Researcher: An aspartate stands out among the leucines on one helix of our target, the bacterial plasmid mobilization relaxosome protein MobC. A 69-residue helical minibinder is modelled against that surface.

Target: MEKRTREIKIRLTDSEHQRLIDRCDRTHLAEWLRQLGLGEHTSRKRRLPDVAPELLRQVSGIGNNLNQIARRLNQLDGLNPTDRVSLLAVLNSLDRNLSELLEQHRDR

Starting binder: PSPVERRLERMVKELREAKREAIRTGSKKALLRFLKIAKDILRLAGEAGNAKAILETVEIMQAFIEAIN

Predicted starting complex, target first:
């Protein structure tokens, strides 16, 4: 058994720190960074063991709505009326999907 | 920033915390809380025309979905 006794300090901007946290697929950021740096990182499914597979599929199924919203926001050169209407339509669709999902699976 | 913008900033911070909690616990309750907060942000940010909060929330949700697949 080999203990880890060495450490490094990495300075980050707030934006860099948040982006790393958002991308991290491990419990601890340091573990994830170490695995990436050593070329040992294997992407693994994170599981929600207390969540029924149907609920997980429904959550994954909103990915298309999210992609549509992101594409429209990245294409916008501001929120002119035409682009705003298009964005609101996709947002309303997502809001309906989330509302239905939450109601179907409401935790009492 | 305006009162609505301050509220959206707090809610986005809460969304990031809810994401970490759902991943940490693996619980249905934590997942549903995460989704509820995300829905509330998107509704408020959409009504306010706050593109930044919409994009941040979408990106957090996309990262969450990737993490659980």
């Amino acid at each position: 058994m080999e203990k880890r006794t060495r450490e490094i300090k990495i300075r980050l901007t707030d934006s860099e720190h948040q982006r790393l946290i958002d991308r991290c697929d491990r419990t601890h950021l340091a573990e994830w960074l170490r695995q990436l740096g050593l070329g040992e990182h294997t992407s693994r499914k994170r599981r929600l063991p207390d969540v029924a597979p149907e609920l997980l599929r429904q959550v994954s199924g909103i990915g298309n709505n999210l992609n549509q919203i992101a594409r429209r926001l990245n294409q916008l050169d501001g929120l002119n009326p035409t682009d705003r209407v298009s964005l609101l339509a996709v947002l309303n669709s997502l809001d309906r999907n989330l509302s239905e999902l939450l109601e179907q699976h409401r935790d009492r | 920033p305006s009162p609505v913008e301050r509220r959206l900033e707090r809610m986005v911070k809460e969304l990031r915390e809810a994401k970490r909690e759902a991943i940490r616990t693996g619980s249905k309750k934590a997942l549903l809380r995460f989704l509820k907060i995300a829905k509330d942000i998107l509704r408020l940010a959409g009504e306010a025309g706050n593109a930044k909060a919409i994009l941040e929330t979408v990106e957090i949700m996309q990262a969450f979905i990737e993490a659980i697949n």

Modeller: Every structure and binding effect here is computed, and none has been tested experimentally. Each mutant is built on, and compared with, the best design so far, the incumbent.

Researcher: Binder loop residue S27 grazes target D50 and V51. Would you expect S27T to loosen the hold?

Modeller: No, the predicted hold is about the same, so S27 stays. Threonine is just as peripheral.

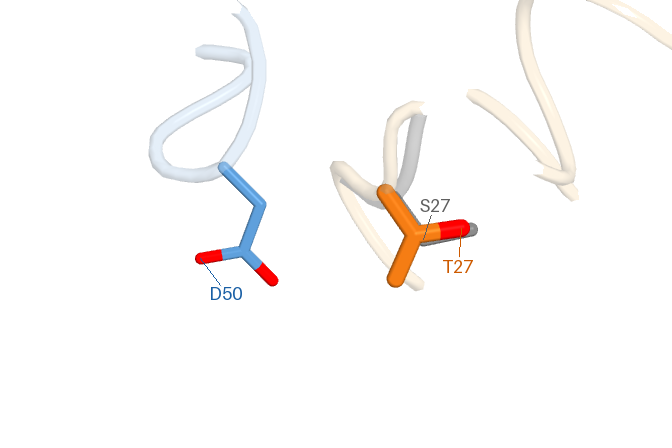
S27T beside target D50, with the old side chain gray, the new one orange and the target blue. Each close-up shows one of several predicted models, with close polar atoms joined by dashes; the description keeps to bonds found in a majority of the models.

Researcher: L31, in helix 2, rests against target L48, V51, L55 and V59; F64, in helix 3, brushes L48 and V59. Does L31I with F64R at least match the incumbent?

Modeller: No, it is predicted to fall far short, with no reliable pose. Reshaping a hydrophobic contact or putting charge nearby could each be responsible.

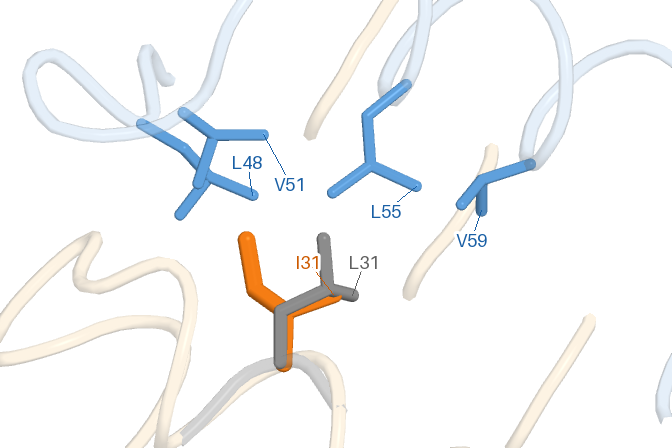
L31I laid onto the earlier pose, with target L48, V51, L55 and V59.

Researcher: I23, in helix 1, skims target R46; K39, in helix 2, lies against target L98 and S99. Is I23L with K39R stronger or weaker?

Modeller: Stronger in the prediction, and both carry forward. L23 settles against target R46, while R39 contacts target D95, L98 and L102. Binder R39 and R43 both hydrogen-bond to target S99. The closer fit may help, but neither mutation can be credited alone.

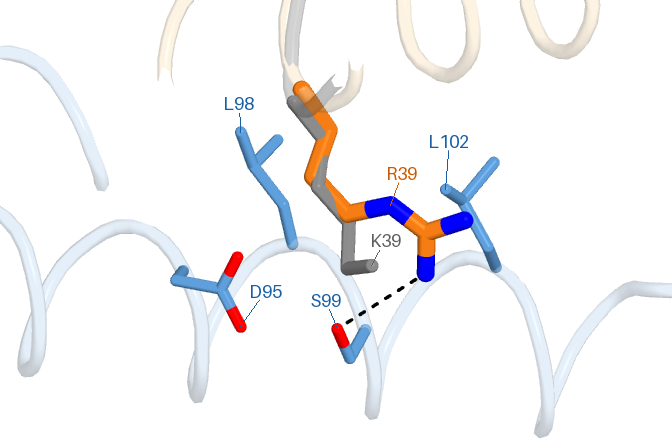
K39R with target D95, L98, S99 and L102.

Researcher: A51, in helix 3, hardly reaches target L73. Your call on A51D: keep, cut or indifferent?

Modeller: Keep; predicted binding improves. D51 packs against target L73 and forms a salt bridge with R84, plausibly securing this edge of the site. Binder E66 also gains a backbone hydrogen bond to target K45.

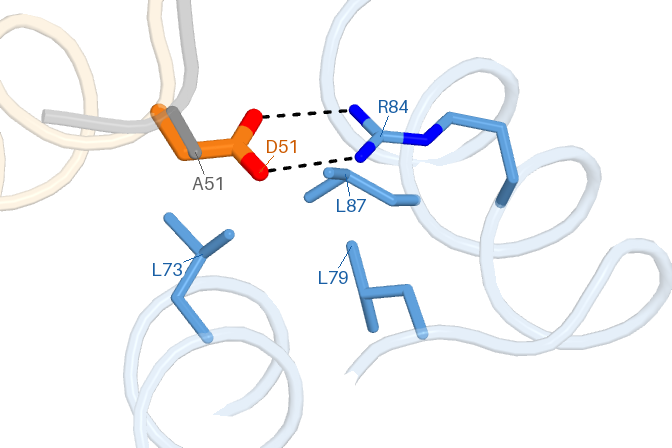
A51D with target L73, L79, R84 and L87.

Researcher: R39 contacts target D95, L98, S99 and L102; A67, in helix 3, bonds backbone to backbone with target R46. Would R39N with A67E loosen the hold?

Modeller: Yes, the modelled hold loosens greatly, and no dependable pose emerges. Asparagine's shorter reach may matter, though this pair cannot separate the causes.

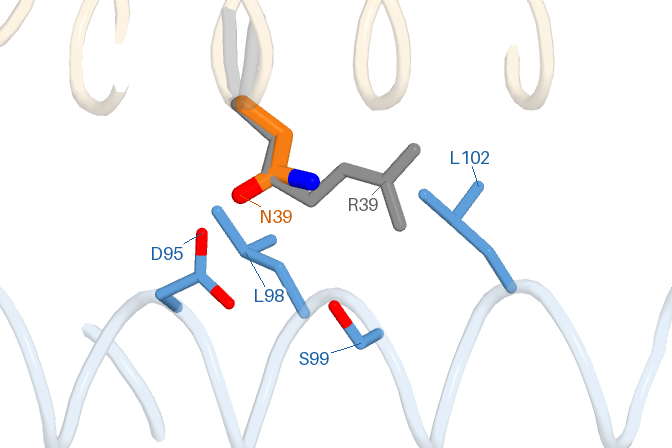
R39N laid onto the earlier pose, with target D95, L98, S99 and L102.

Researcher: Binder G46, in helix 2, has no steady target contact. I need something as good as the incumbent. Does G46K clear that bar?

Modeller: Yes, it is predicted to match, though G46 stays. Lysine reaches target L88 and L91 and hydrogen-bonds to N92, while binder R39 loses packing against target S99. Added contacts need not add affinity.

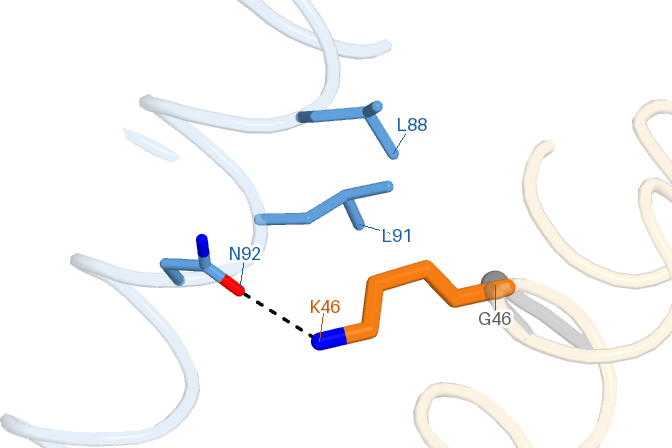
G46K with target L88, L91 and N92.

Researcher: V12, in helix 1, makes no lasting target contact. Pick the word for V12I: stronger or weaker?

Modeller: Neither; computed binding is about equal, so V12 remains. Isoleucine also stays clear of the target, probably explaining the tie.

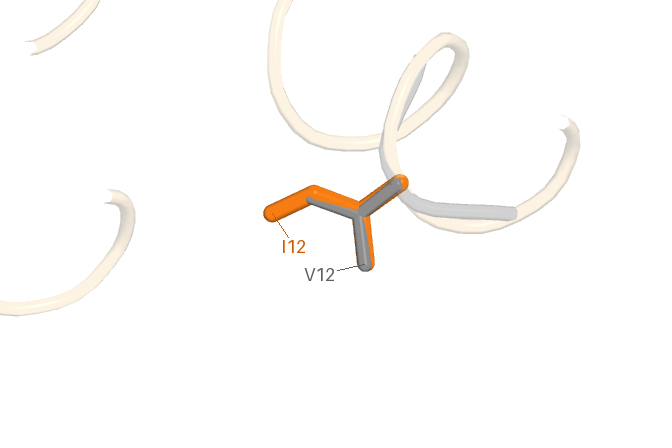
V12I, with no target residue close enough to draw.

Researcher: R39 lies across target D95, L98 and L102 and hydrogen-bonds to S99. Keep, cut or indifferent on the reversal, R39K?

Modeller: Indifferent; predicted binding is flat, and R39 stays. Lysine salt-bridges target D95, touches L98 and bonds to S99, though binder R43 loses its own bond to that serine. Either long cation seems to serve, hinting that I23L contributed earlier.

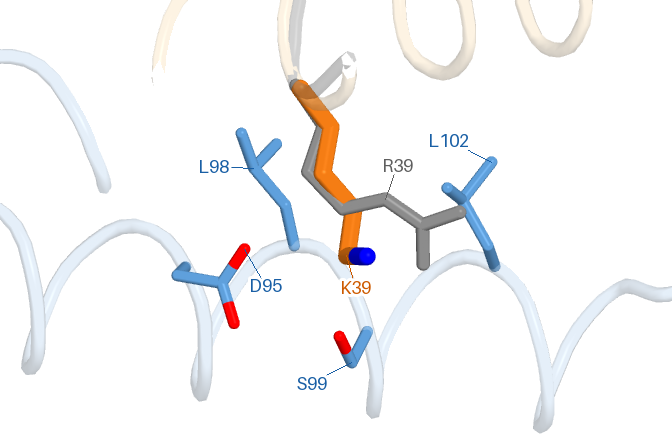
R39K with target D95, L98, S99 and L102.

Researcher: L32, in helix 2, leans on target L102 and H105. Would you expect L32R to weaken the grip?

Modeller: No, the expected grip hardly changes, so L32 stays. Arginine keeps both partners, bonds to their backbones, touches target R106 and salt-bridges D107. Binder L31, L35 and K36 each lose packing, which may cancel the gains.

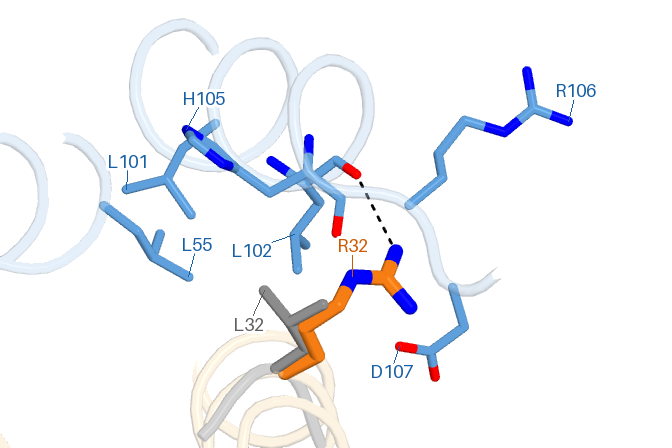
L32R with target L55, L101, L102, H105, R106 and D107.

Researcher: S27 grazes target D50 and V51; R43, in helix 2, salt-bridges target D95 and hydrogen-bonds to S99. Does S27H with R43H measure up to the incumbent?

Modeller: Yes, it draws level in the prediction, without replacing it. H27 hydrogen-bonds to target D50 as binder G26 lets go. H43 scarcely reaches target D95, but binder R39 takes over the salt bridge, perhaps compensating.

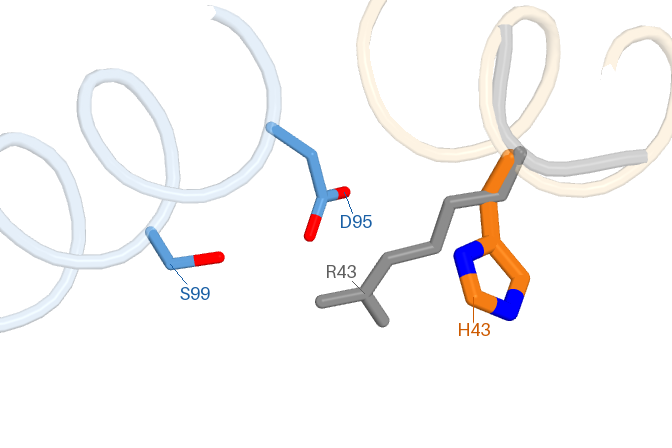
R43H with target D95 and S99.

Researcher: K36, in helix 2, touches target L102. Is K36E stronger or weaker?

Modeller: Neither, as modelled, so K36 remains. Glutamate touches the same leucine, suggesting that the side chain's carbon stem matters more than its charge.

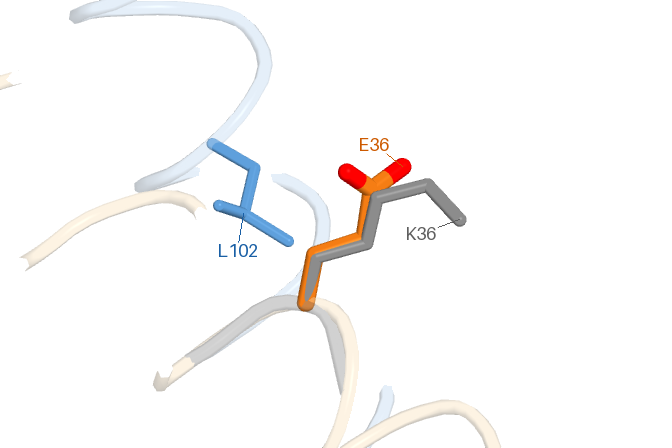
K36E with target L102.

Researcher: A22, in helix 1, just brushes target L48. What is your call on A22V?

Modeller: Indifferent; computed binding is flat, and A22 stays. Valine packs against target L48, but binder L31 loses target V59, possibly an even trade.

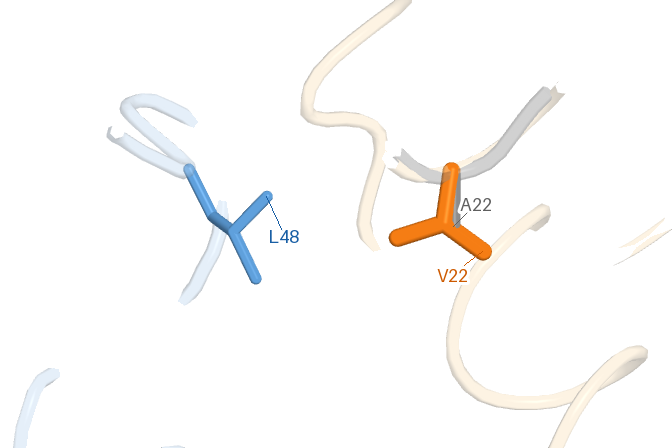
A22V with target L48.

Researcher: Binder loop residue G26 shares a backbone hydrogen bond with target D50. Would G26W loosen the hold?

Modeller: Yes, the predicted loss is large, and the mutant has no trustworthy placement. Tryptophan may crowd the target loop or disfavor a turn that glycine permits.

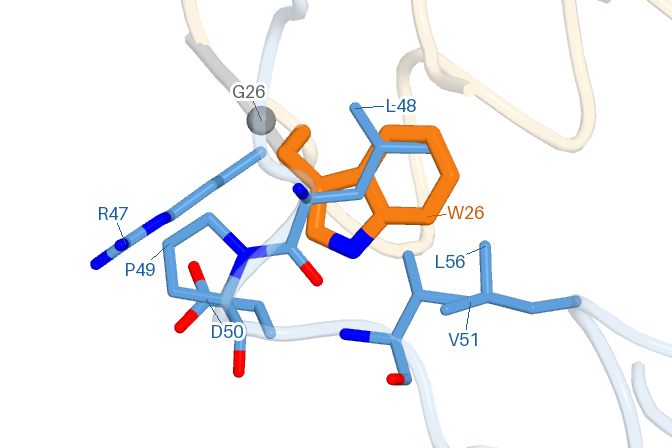
G26W laid onto the earlier pose, with target R47, L48, P49, D50, V51 and L56.

Researcher: D51 touches target L73 and salt-bridges R84. Is D51E at least as good as the incumbent?

Modeller: Yes, a predicted match, so D51 stays. Glutamate loses the bridge but contacts target L73 and L79. Extra packing may substitute for the charge pair.

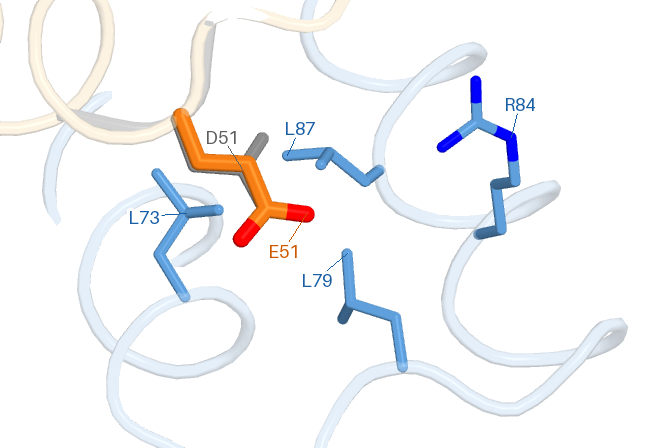
D51E with target L73, L79, R84 and L87.

Researcher: R39 still spans target D95, L98, S99 and L102. Is R39N alone stronger or weaker?

Modeller: Far weaker by prediction, with no convincing pose, so the damage does not require A67E. Asparagine probably lacks the reach and charge that arginine and lysine share.

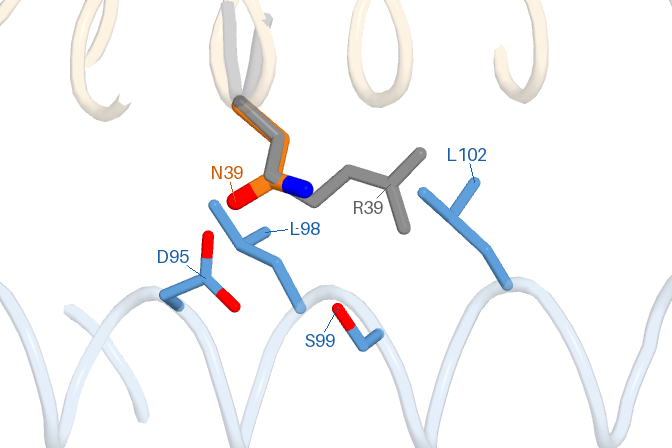
R39N alone laid onto the earlier pose, with target D95, L98, S99 and L102.

Researcher: L23 packs against target R46, and binder A67 bonds to that residue's backbone. Keep, cut or indifferent on L23D with A67M?

Modeller: Indifferent; modelled binding is flat, and neither carries forward. D23 makes a backbone hydrogen bond to target R46, while M67 keeps its bond and reaches target D25. Binder G26 and E66 lose backbone bonds, perhaps offsetting this.

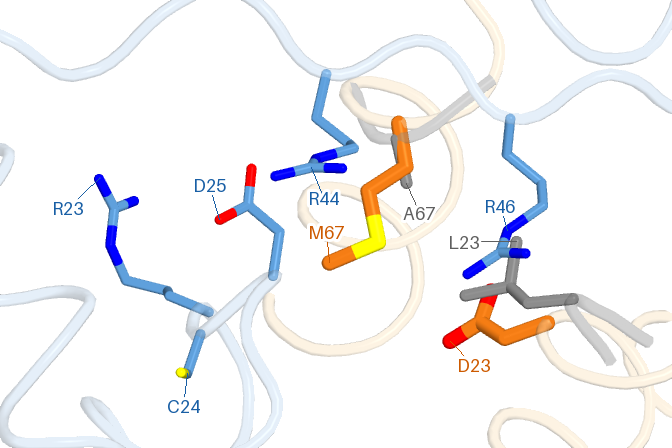
A67M and L23D with target R23, C24, D25, R44 and R46.

Researcher: N69, at the binder's C-terminus, lightly touches target K45 and S60. Would you expect N69D to loosen the hold?

Modeller: No, it is predicted to tighten it, and becomes the incumbent. D69 packs against target K45 and pairs backbones with R46, while binder E66 gains packing against target S43. Negative charge plausibly suits this basic loop.

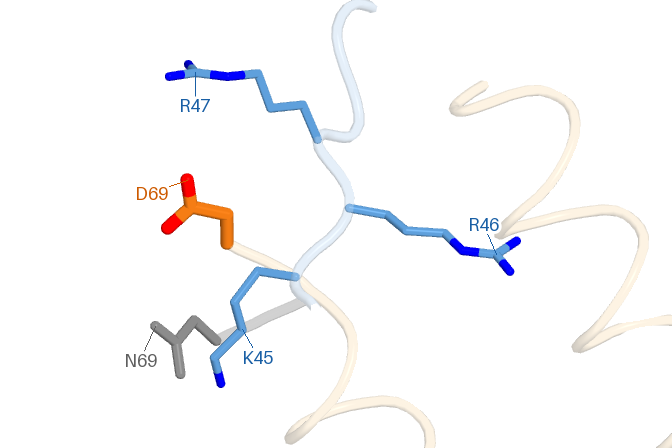
N69D with target K45, R46 and R47.

Researcher: L31 now sits against target V51, L55 and V59. Does L31F clear the incumbent's bar?

Modeller: No, its predicted binding falls short. Phenylalanine adds target L48 and L56, but binder L35 trades target L98 and L101 for V59, and binder R43 loses packing against target D95. The larger ring may displace helix 2.

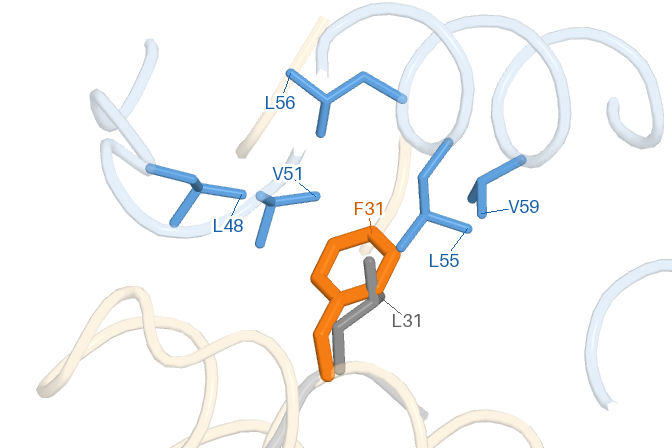
L31F with target L48, V51, L55, L56 and V59.

Researcher: I60, in helix 3, contacts target D22. Stronger or weaker with I60M?

Modeller: Weaker, as computed. Methionine keeps that contact, while binder E66 loses its hydrogen bond and packing with target S43. The local contacts do not explain the drop, so the effect may be indirect.

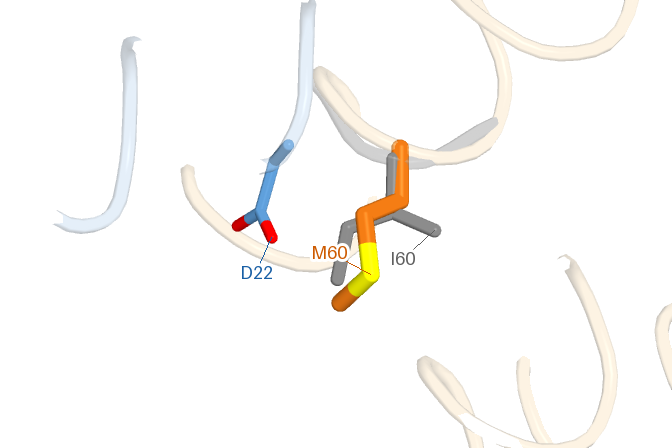
I60M with target D22.

Researcher: Which design comes out best overall?

Modeller: The one carrying I23L, K39R, A51D and N69D, predicted to bind far better than the start, with a confidently modelled interface.

Final binder: PSPVERRLERMVKELREAKREALRTGSKKALLRFLKIARDILRLAGEAGNDKAILETVEIMQAFIEAID

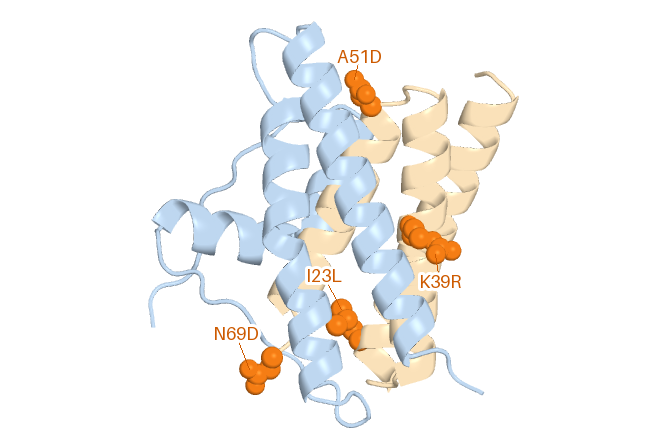
The final complex, with the target pale blue, the binder pale orange and side chains that differ from the start as orange spheres.

Researcher: What does this target want from a binder?

Modeller: The predictions favor an aliphatic face, formed by binder L31, L35, L42, I54, L55, V58, M61 and I65, against the target's leucine-rich helical surface, though of these only L31 is varied here. Around it they favor a long cation at binder position 39 near target D95 and S99, either acidic residue at 51 beside target L73, and aspartate at 69 against the basic loop. Backbone bonds from binder G26 and A67 also engage that loop.

They disfavor tryptophan at binder position 26, phenylalanine at 31, asparagine at 39, methionine at 60, and L31I combined with F64R. Binder positions 12, 22, 27, 32, 36 and 46 tolerate the mutations tried, with no predicted gain even where new contacts appear.